A proline in a surface loop marked the binding site on the target, a MIP18 family-like domain-containing protein from the TACK group. Beside that loop ran a helix that mixed hydrophobic, polar and charged side chains, and a nanobody of 125 residues reached across both. All complexes described here were modelled, and the binding outcomes were predicted from them rather than measured.

Target sequence: MGRTLVTVEAVEKELEKVVDPEIGLPITEMHLVDEINIQDNGDIFIKYHLTAPFCPPIFAEDIGMNIRTLTSKLEGVKNVTVILHGHALANEINQRVNPGYTPPPAQTASLAQPKV

Starting nanobody: EVQLVESGGGVVQPGGSLRLSCAASGFTFSRNYMYWYRQAAGIERELIASISSGGNTNYVDSVKGRFTISRDNSENTMYLQMNSLRAEDTGLYYCAKLKTELLDGVRLFLPDRYWGQGTLVTVSS

Computed backbone of the complex, before any changes:
């Protein structure tokens, strides 16, 4: 049984289920998702922001955990990395949400999806 | 059964103060985000304040510095202290919580809410 490539549409559909618990609305409706990058091997990189850079870190962590948990269940997904940016404590939150987190070198190229 | 019961509304002059309470039951209060909304006549409910399970708070700009949300987890009660009240604060005040579910040990926040019945605040000169 081969791996099924996950699509941006499938990831977006899962992200519609993720609620910002501070506001109580889906993060997609609030336009908080900045980047969805899906690699051929099933690795996913998702970048998001919050409405303010000093929102309490527990809200940011809860959202990141919801994103990672839901998108990790998609068929064909290998690993999901969920990156908060624009927050004063972004690095600390990203380490809590993504065990073993290091910035991926290829993701600094600002691509939404690999073209290879 | 989740129940949320607001109290403490009333009539107050501008510049006055009120303290609202929301008595909660039917869920683990200490693990839930809690919210205050208000609704003026002819307008959709608006979020005005939230408080996380750990006590972190957020406010909309129109109430910052005047309203204080708090919680007492031992009494399963959330509060809204409203100071320096203005005519524009008149409305029905609701407490709310998001519906949640567990998936693989992670709590998911659903878009649906449980609501109380509301408590009326009237600020009149």
């Amino acid at each position: 049984m081969g791996r099924t490539l996950v699509t941006v549409e499938a990831v977006e559909k899962e992200l519609e289920k993720v609620v910002d618990p501070e506001i109580g609305l889906p993060i997609t409706e609030m336009h908080l998702v900045d980047e969805i990058n899906i690699q051929d091997n099933g690795d996913i990189f998702i970048k998001y922001h919050l409405t303010a850079p000093f929102c309490p870190p527990i809200f940011a962590e809860d959202i990141g955990m919801n994103i990672r948990t839901l998108t990790s269940k998609l068929e064909g997904v290998k690993n999901v990395t969920v990156i908060l940016h624009g927050h004063a404590l972004a690095n600390e939150i990203n380490q809590r949400v993504n065990p073993g987190y290091t910035p991926p070198p290829a993701q600094t190229a600002s691509l939404a999806q690999p073209k290879v | 059964e989740v129940q949320l019961v607001e109290s403490g509304g009333g009539v107050v002059q501008p510049g006055g103060s009120l303290r609202l309470s929301c008595a909660a039951s039917g869920f683990t209060f200490s693990r839930n985000y809690m919210y205050w909304y208000r609704q003026a006549a002819g307008i959709e409910r608006e979020l005005i304040a939230s408080i996380s399970s750990g006590g972190n708070t957020n406010y909309v700009d129109s109430v910052k510095g005047r309203f204080t949300i708090s919680r007492d987890n031992s009494e399963n009660t959330m509060y809204l202290q409203m100071n320096s009240l203005r005519a524009e604060d008149t409305g029905l005040y609701y407490c709310a919580k998001l519906k949640t579910e567990l998936l693989d040990g992670v709590r998911l926040f659903l878009p649906d809410r449980y609501w109380g019945q509301g408590t009326l605040v009237t600020v009149s000169s």

Residues are numbered sequentially along each chain, not by an antibody scheme. At the start, the target's proline, P21, lay against the binder's Y33 and Y35 from CDR1 and L98 and F109 from CDR3. Binder residues between 103 and 109 also met the target helix from D62 to K73. Each variant was built on the best design so far, the template, and compared with it.

The first variant carried N58M in CDR2, and predicted affinity rose. The asparagine had rested against target E22, whereas the methionine reached neighbouring I23. A flexible, nonpolar side chain plausibly suited this hydrophobic part of the loop better than an amide did. This variant became the template.

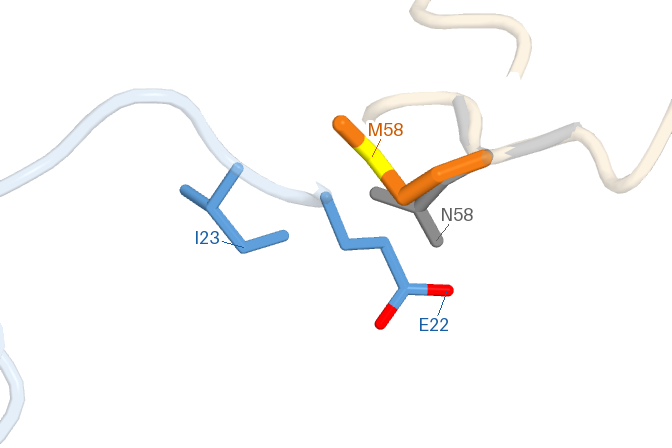
N58M is shown near target E22 and I23, with the old side chain in gray, the new one in orange and target residues in blue. Dashes in these pictures mark polar contacts in a single prediction; some don't hold up in repeat predictions, and the text doesn't count them.

Combining V106M and F109V in CDR3 made predicted affinity fall sharply. V106 had touched target M65, while F109 had spanned P21 and D62 and hydrogen-bonded through its backbone to N66. The variant could not be placed reliably, so its contacts were unknown. Valine may have been too small to bridge loop and helix, although the methionine could also have contributed.

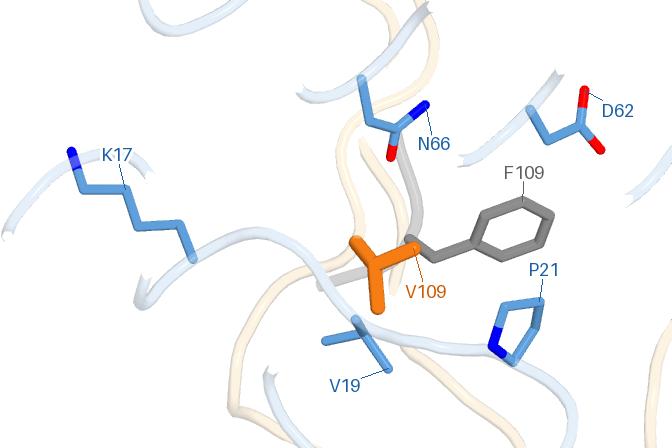
F109V is shown among target V19, P21, D62 and N66.

With N56S in CDR2 and V106Y in CDR3, predicted affinity rose. N56 had only grazed target P56, and the serine held no lasting contact. The tyrosine kept valine's contact with target M65 and extended to E61 and D62. Elsewhere, binder S53 met target F59, and the backbone of binder R107 gained a hydrogen bond to D62. Wider coverage of the helix was a plausible cause, though this variant could not separate the replacements. Both entered the template.

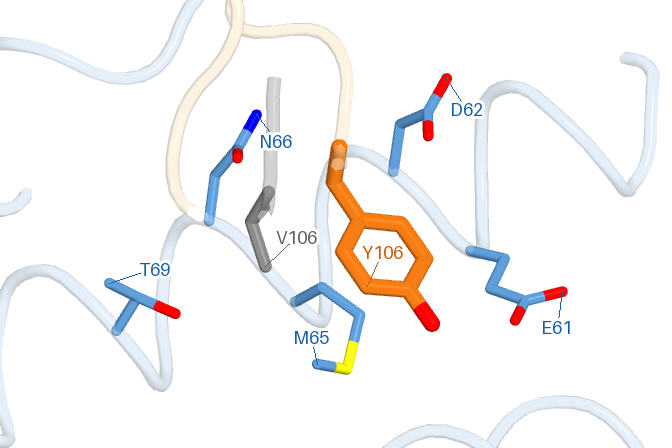
V106Y is shown beside target E61, D62 and M65.

Y35S in CDR1 came with M58Q in CDR2, and predicted affinity fell steeply. Y35 had both pressed against target P21 and hydrogen-bonded to its backbone, while M58 lay against E22 in this template. No dependable binding arrangement emerged. Serine retains a hydroxyl but lacks tyrosine's ring and reach, so it probably could do neither job, and glutamine's share remained unclear.

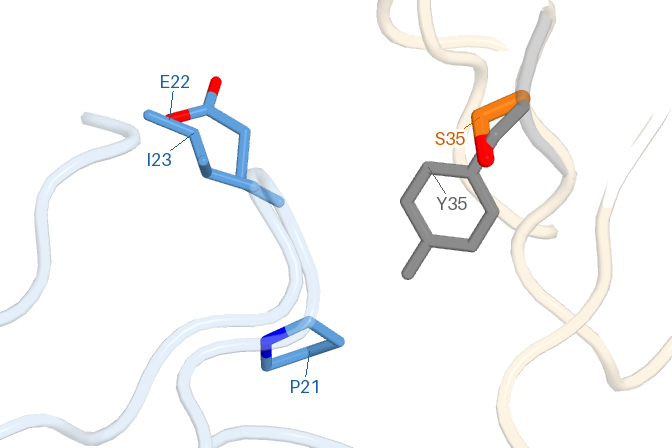
Y35S is shown with target P21, E22 and I23.

The CDR3 pair R107Y and R113L brought a large fall in predicted affinity. R107 had used its backbone to bond with target D62 and N66, and R113 had bonded to the backbone of target I23 and G24. The variant's position on the target was uncertain. A leucine side chain cannot donate hydrogen bonds, which suggested a loss at 113 without excluding trouble at 107.

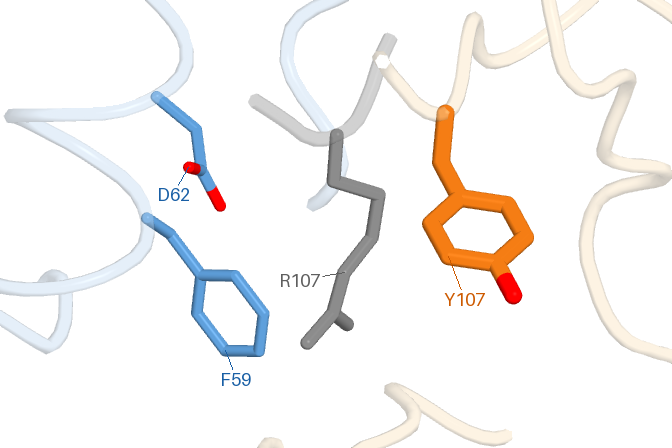
R107Y is shown near target F59 and D62.

When Y35R was joined by L110Y in CDR3, predicted affinity fell far below the template's. L110 had merely brushed target V19, whereas Y35 had fitted closely against P21. The model gave no trustworthy complex. Arginine can donate hydrogen bonds, but its flexible, charged side chain may have been a poor substitute for a ring beside proline. Added bulk at 110 was another possible cause.

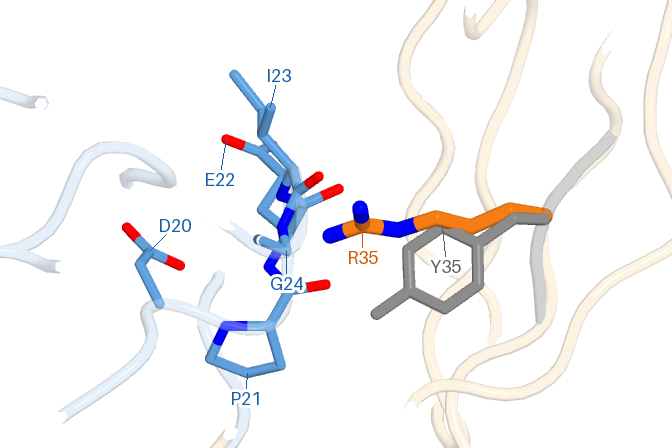
Y35R is shown along the target loop from D20 to G24.

Y106A was tried alone, and predicted affinity fell. Alanine still touched target D62 and M65 but no longer reached E61, and the backbone bond from binder R107 to D62 disappeared. This isolated an advantage of tyrosine over alanine at 106. The ring probably covered more of the helix and may have steadied the adjacent backbone, and the template kept it.

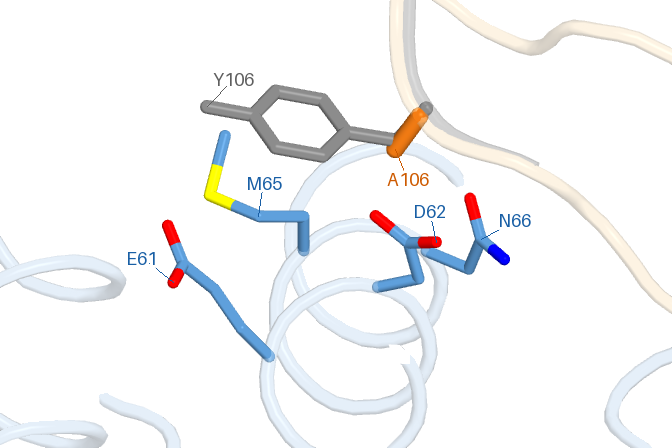
Y106A is shown beside target E61, D62, M65 and N66.

After L98M and R113W, both in CDR3, predicted affinity dropped markedly. L98 had contacted target P21 and G24, and the methionine kept G24 but exchanged P21 for V19. Tryptophan lost the arginine's hydrogen bonds to the backbone of I23 and G24 and found no stable contact in return. Binder R107 also lost its backbone bond to target N66. As with R113L, the result was consistent with a need for arginine's hydrogen bonding, though neither variant changed 113 alone.

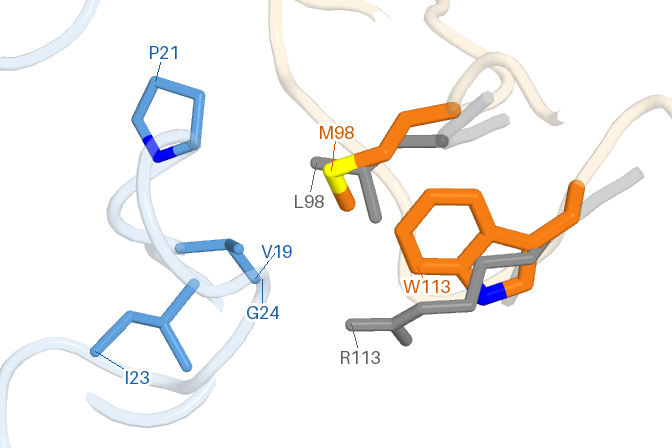
L98M and R113W are shown with target V19, P21, I23 and G24.

Y106K together with L110R lowered predicted affinity greatly. Y106 had lain across target E61, D62 and M65, with L110 at the fringe near V19. A lysine might seem a natural partner for those acidic residues, yet the variant settled into no convincing pose. In this pairing, positive charge apparently did not make up for lost packing.

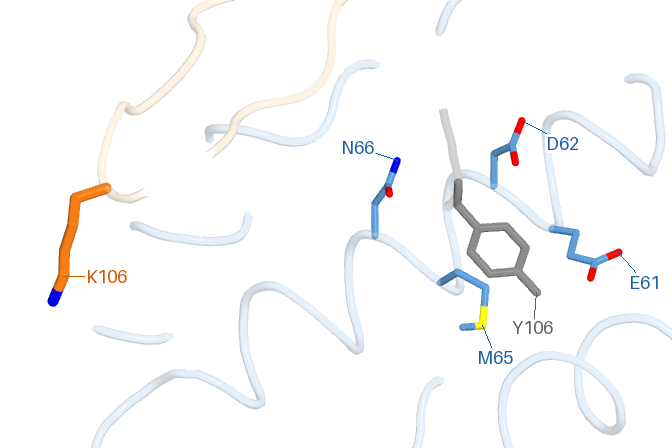
Y106K is shown near target E61, D62 and M65.

The single replacement Y33H in CDR1 caused a steep fall in predicted affinity. Y33 had sat between loop and helix, touching target P21, E22 and F59, and no reliable contacts could be assigned to the histidine. Although aromatic, histidine is smaller and more polar, so it probably filled the space between proline and phenylalanine less well. Y33 stayed in the template.

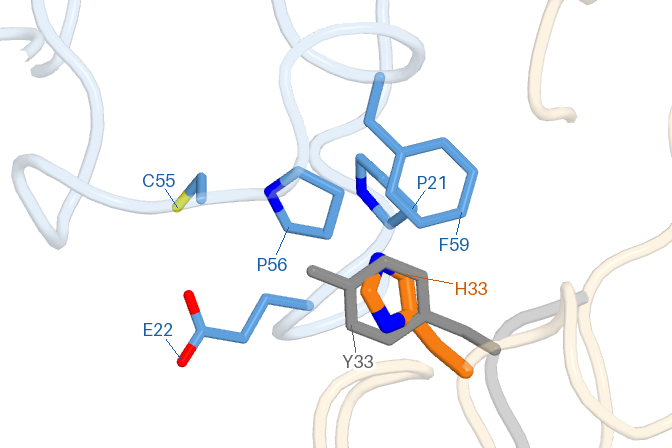
Y33H is shown among target P21, E22, P56 and F59.

M58Y in CDR2 was paired with R107L in CDR3, and predicted affinity rose. Where methionine had touched target E22, tyrosine covered both E22 and I23. Leucine packed against target F59 and D62, keeping the backbone hydrogen bond to N66 but not the one to D62. Binder L98 also drew away from P21, and Y106 from E61, so those contacts appeared dispensable here. New packing on loop, helix or both presumably outweighed the losses, and both replacements were carried forward.

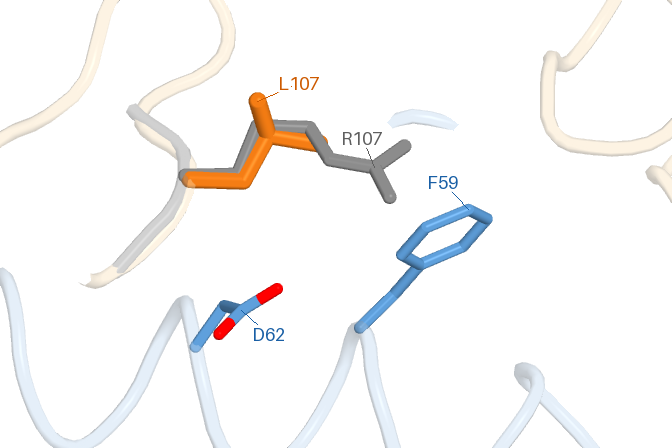
R107L is shown beside target F59 and D62.

On this template, Y35L with Y58S sent predicted affinity sharply down. The replacements removed one ring from target P21 and another from E22 and I23, leaving the complex poorly defined. Leucine is hydrophobic but cannot reproduce tyrosine's hydrogen bond to the P21 backbone, and serine offers little packing surface. Either loss could have mattered.

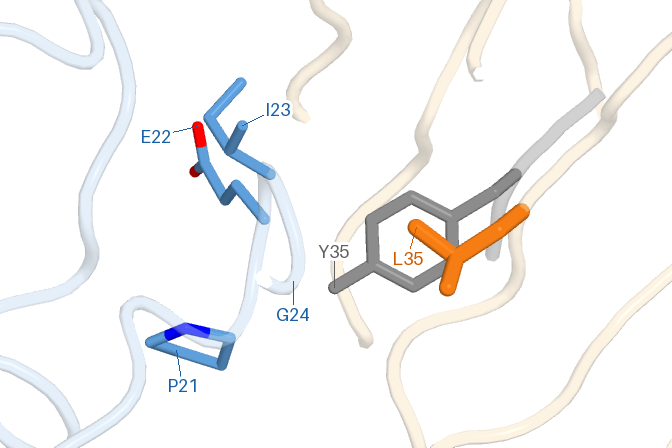
Y35L is shown along the target loop from P21 to G24.

A variant bearing L103W and F109L in CDR3 showed a large fall in predicted affinity. L103 had nestled against N66, T69 and L70 on the target helix, and F109 by now occupied a hydrophobic patch formed by V19, P21, F59 and I63. The new contacts could not be established. Leucine may have underfilled that patch, as valine may have earlier, or tryptophan may have crowded the helix.

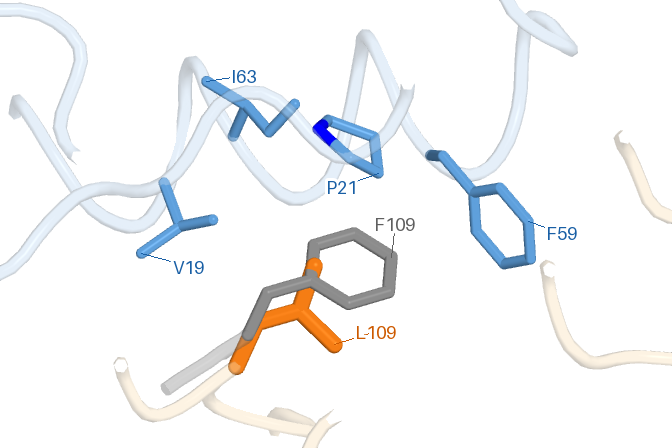
F109L is shown among target V19, P21, F59 and I63.

Y35E and Y106W were introduced together, and predicted affinity fell heavily. The tyrosines had contacted target P21 and the D62 and M65 pair, respectively, and the variant had no credible placement. A charged glutamate cannot donate a hydrogen bond to a backbone carbonyl and would have sat near acidic E22. Since every other variant lacking Y35 had also fared badly, this one said little about tryptophan at 106.

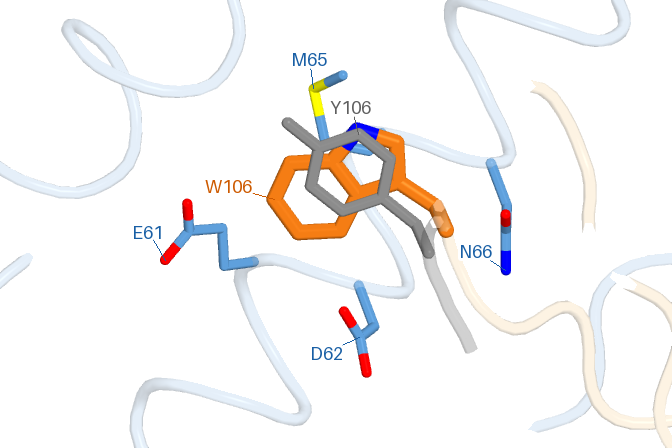
Y106W is shown beside target E61, D62, M65 and N66.

With L103T and L108H in CDR3, predicted affinity fell by a wide margin. Both leucines had leaned on target N66, and L103 had also reached T69 and L70. The modelled complex was too uncertain to show what replaced those contacts. More polar side chains probably weakened the packing along the helix, but the cost could not be divided between them.

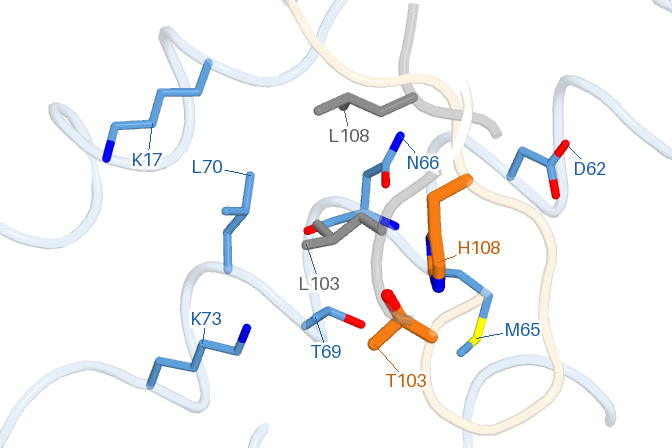
L103T and L108H are shown with target M65, N66, T69 and L70.

The best design overall was the template formed by M58Y and R107L. It differed from the start by N56S, N58Y, V106Y and R107L, its predicted affinity was far higher, and its interface was modelled with confidence.

Final nanobody: EVQLVESGGGVVQPGGSLRLSCAASGFTFSRNYMYWYRQAAGIERELIASISSGGSTYYVDSVKGRFTISRDNSENTMYLQMNSLRAEDTGLYYCAKLKTELLDGYLLFLPDRYWGQGTLVTVSS

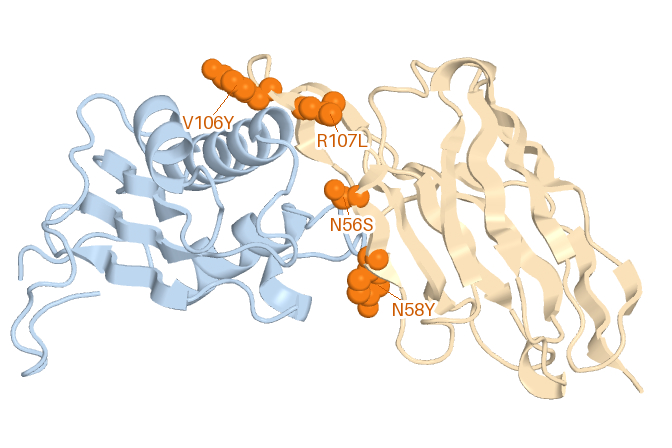
The whole final complex is shown with the target in pale blue, the binder in pale orange and the side chains that differ from the start as orange spheres.

The predictions favored a binder that surrounded target P21 with large aromatic side chains: Y33 reaching toward F59, Y35 hydrogen-bonding to the proline's backbone, and F109 filling the patch beside V19 and I63. Of these, only Y33 was tested alone. Further along the target loop, they favored tyrosine at binder position 58, over E22 and I23, and arginine at 113, bonded to the G24 backbone. Against the helix, they favored tyrosine at 106 and leucines at 103, 107 and 108, with the backbone of 107 bonded to target N66.

The predictions argued against histidine at 33 and alanine at 106. Less directly, through paired replacements, they argued against shrinking F109, giving up R113, exchanging Y35 for a small, aliphatic or charged residue, and making 103 and 108 polar. Even beside the target's acidic residues, they favored broad aromatic and hydrophobic packing, held in place by hydrogen bonds involving the backbone.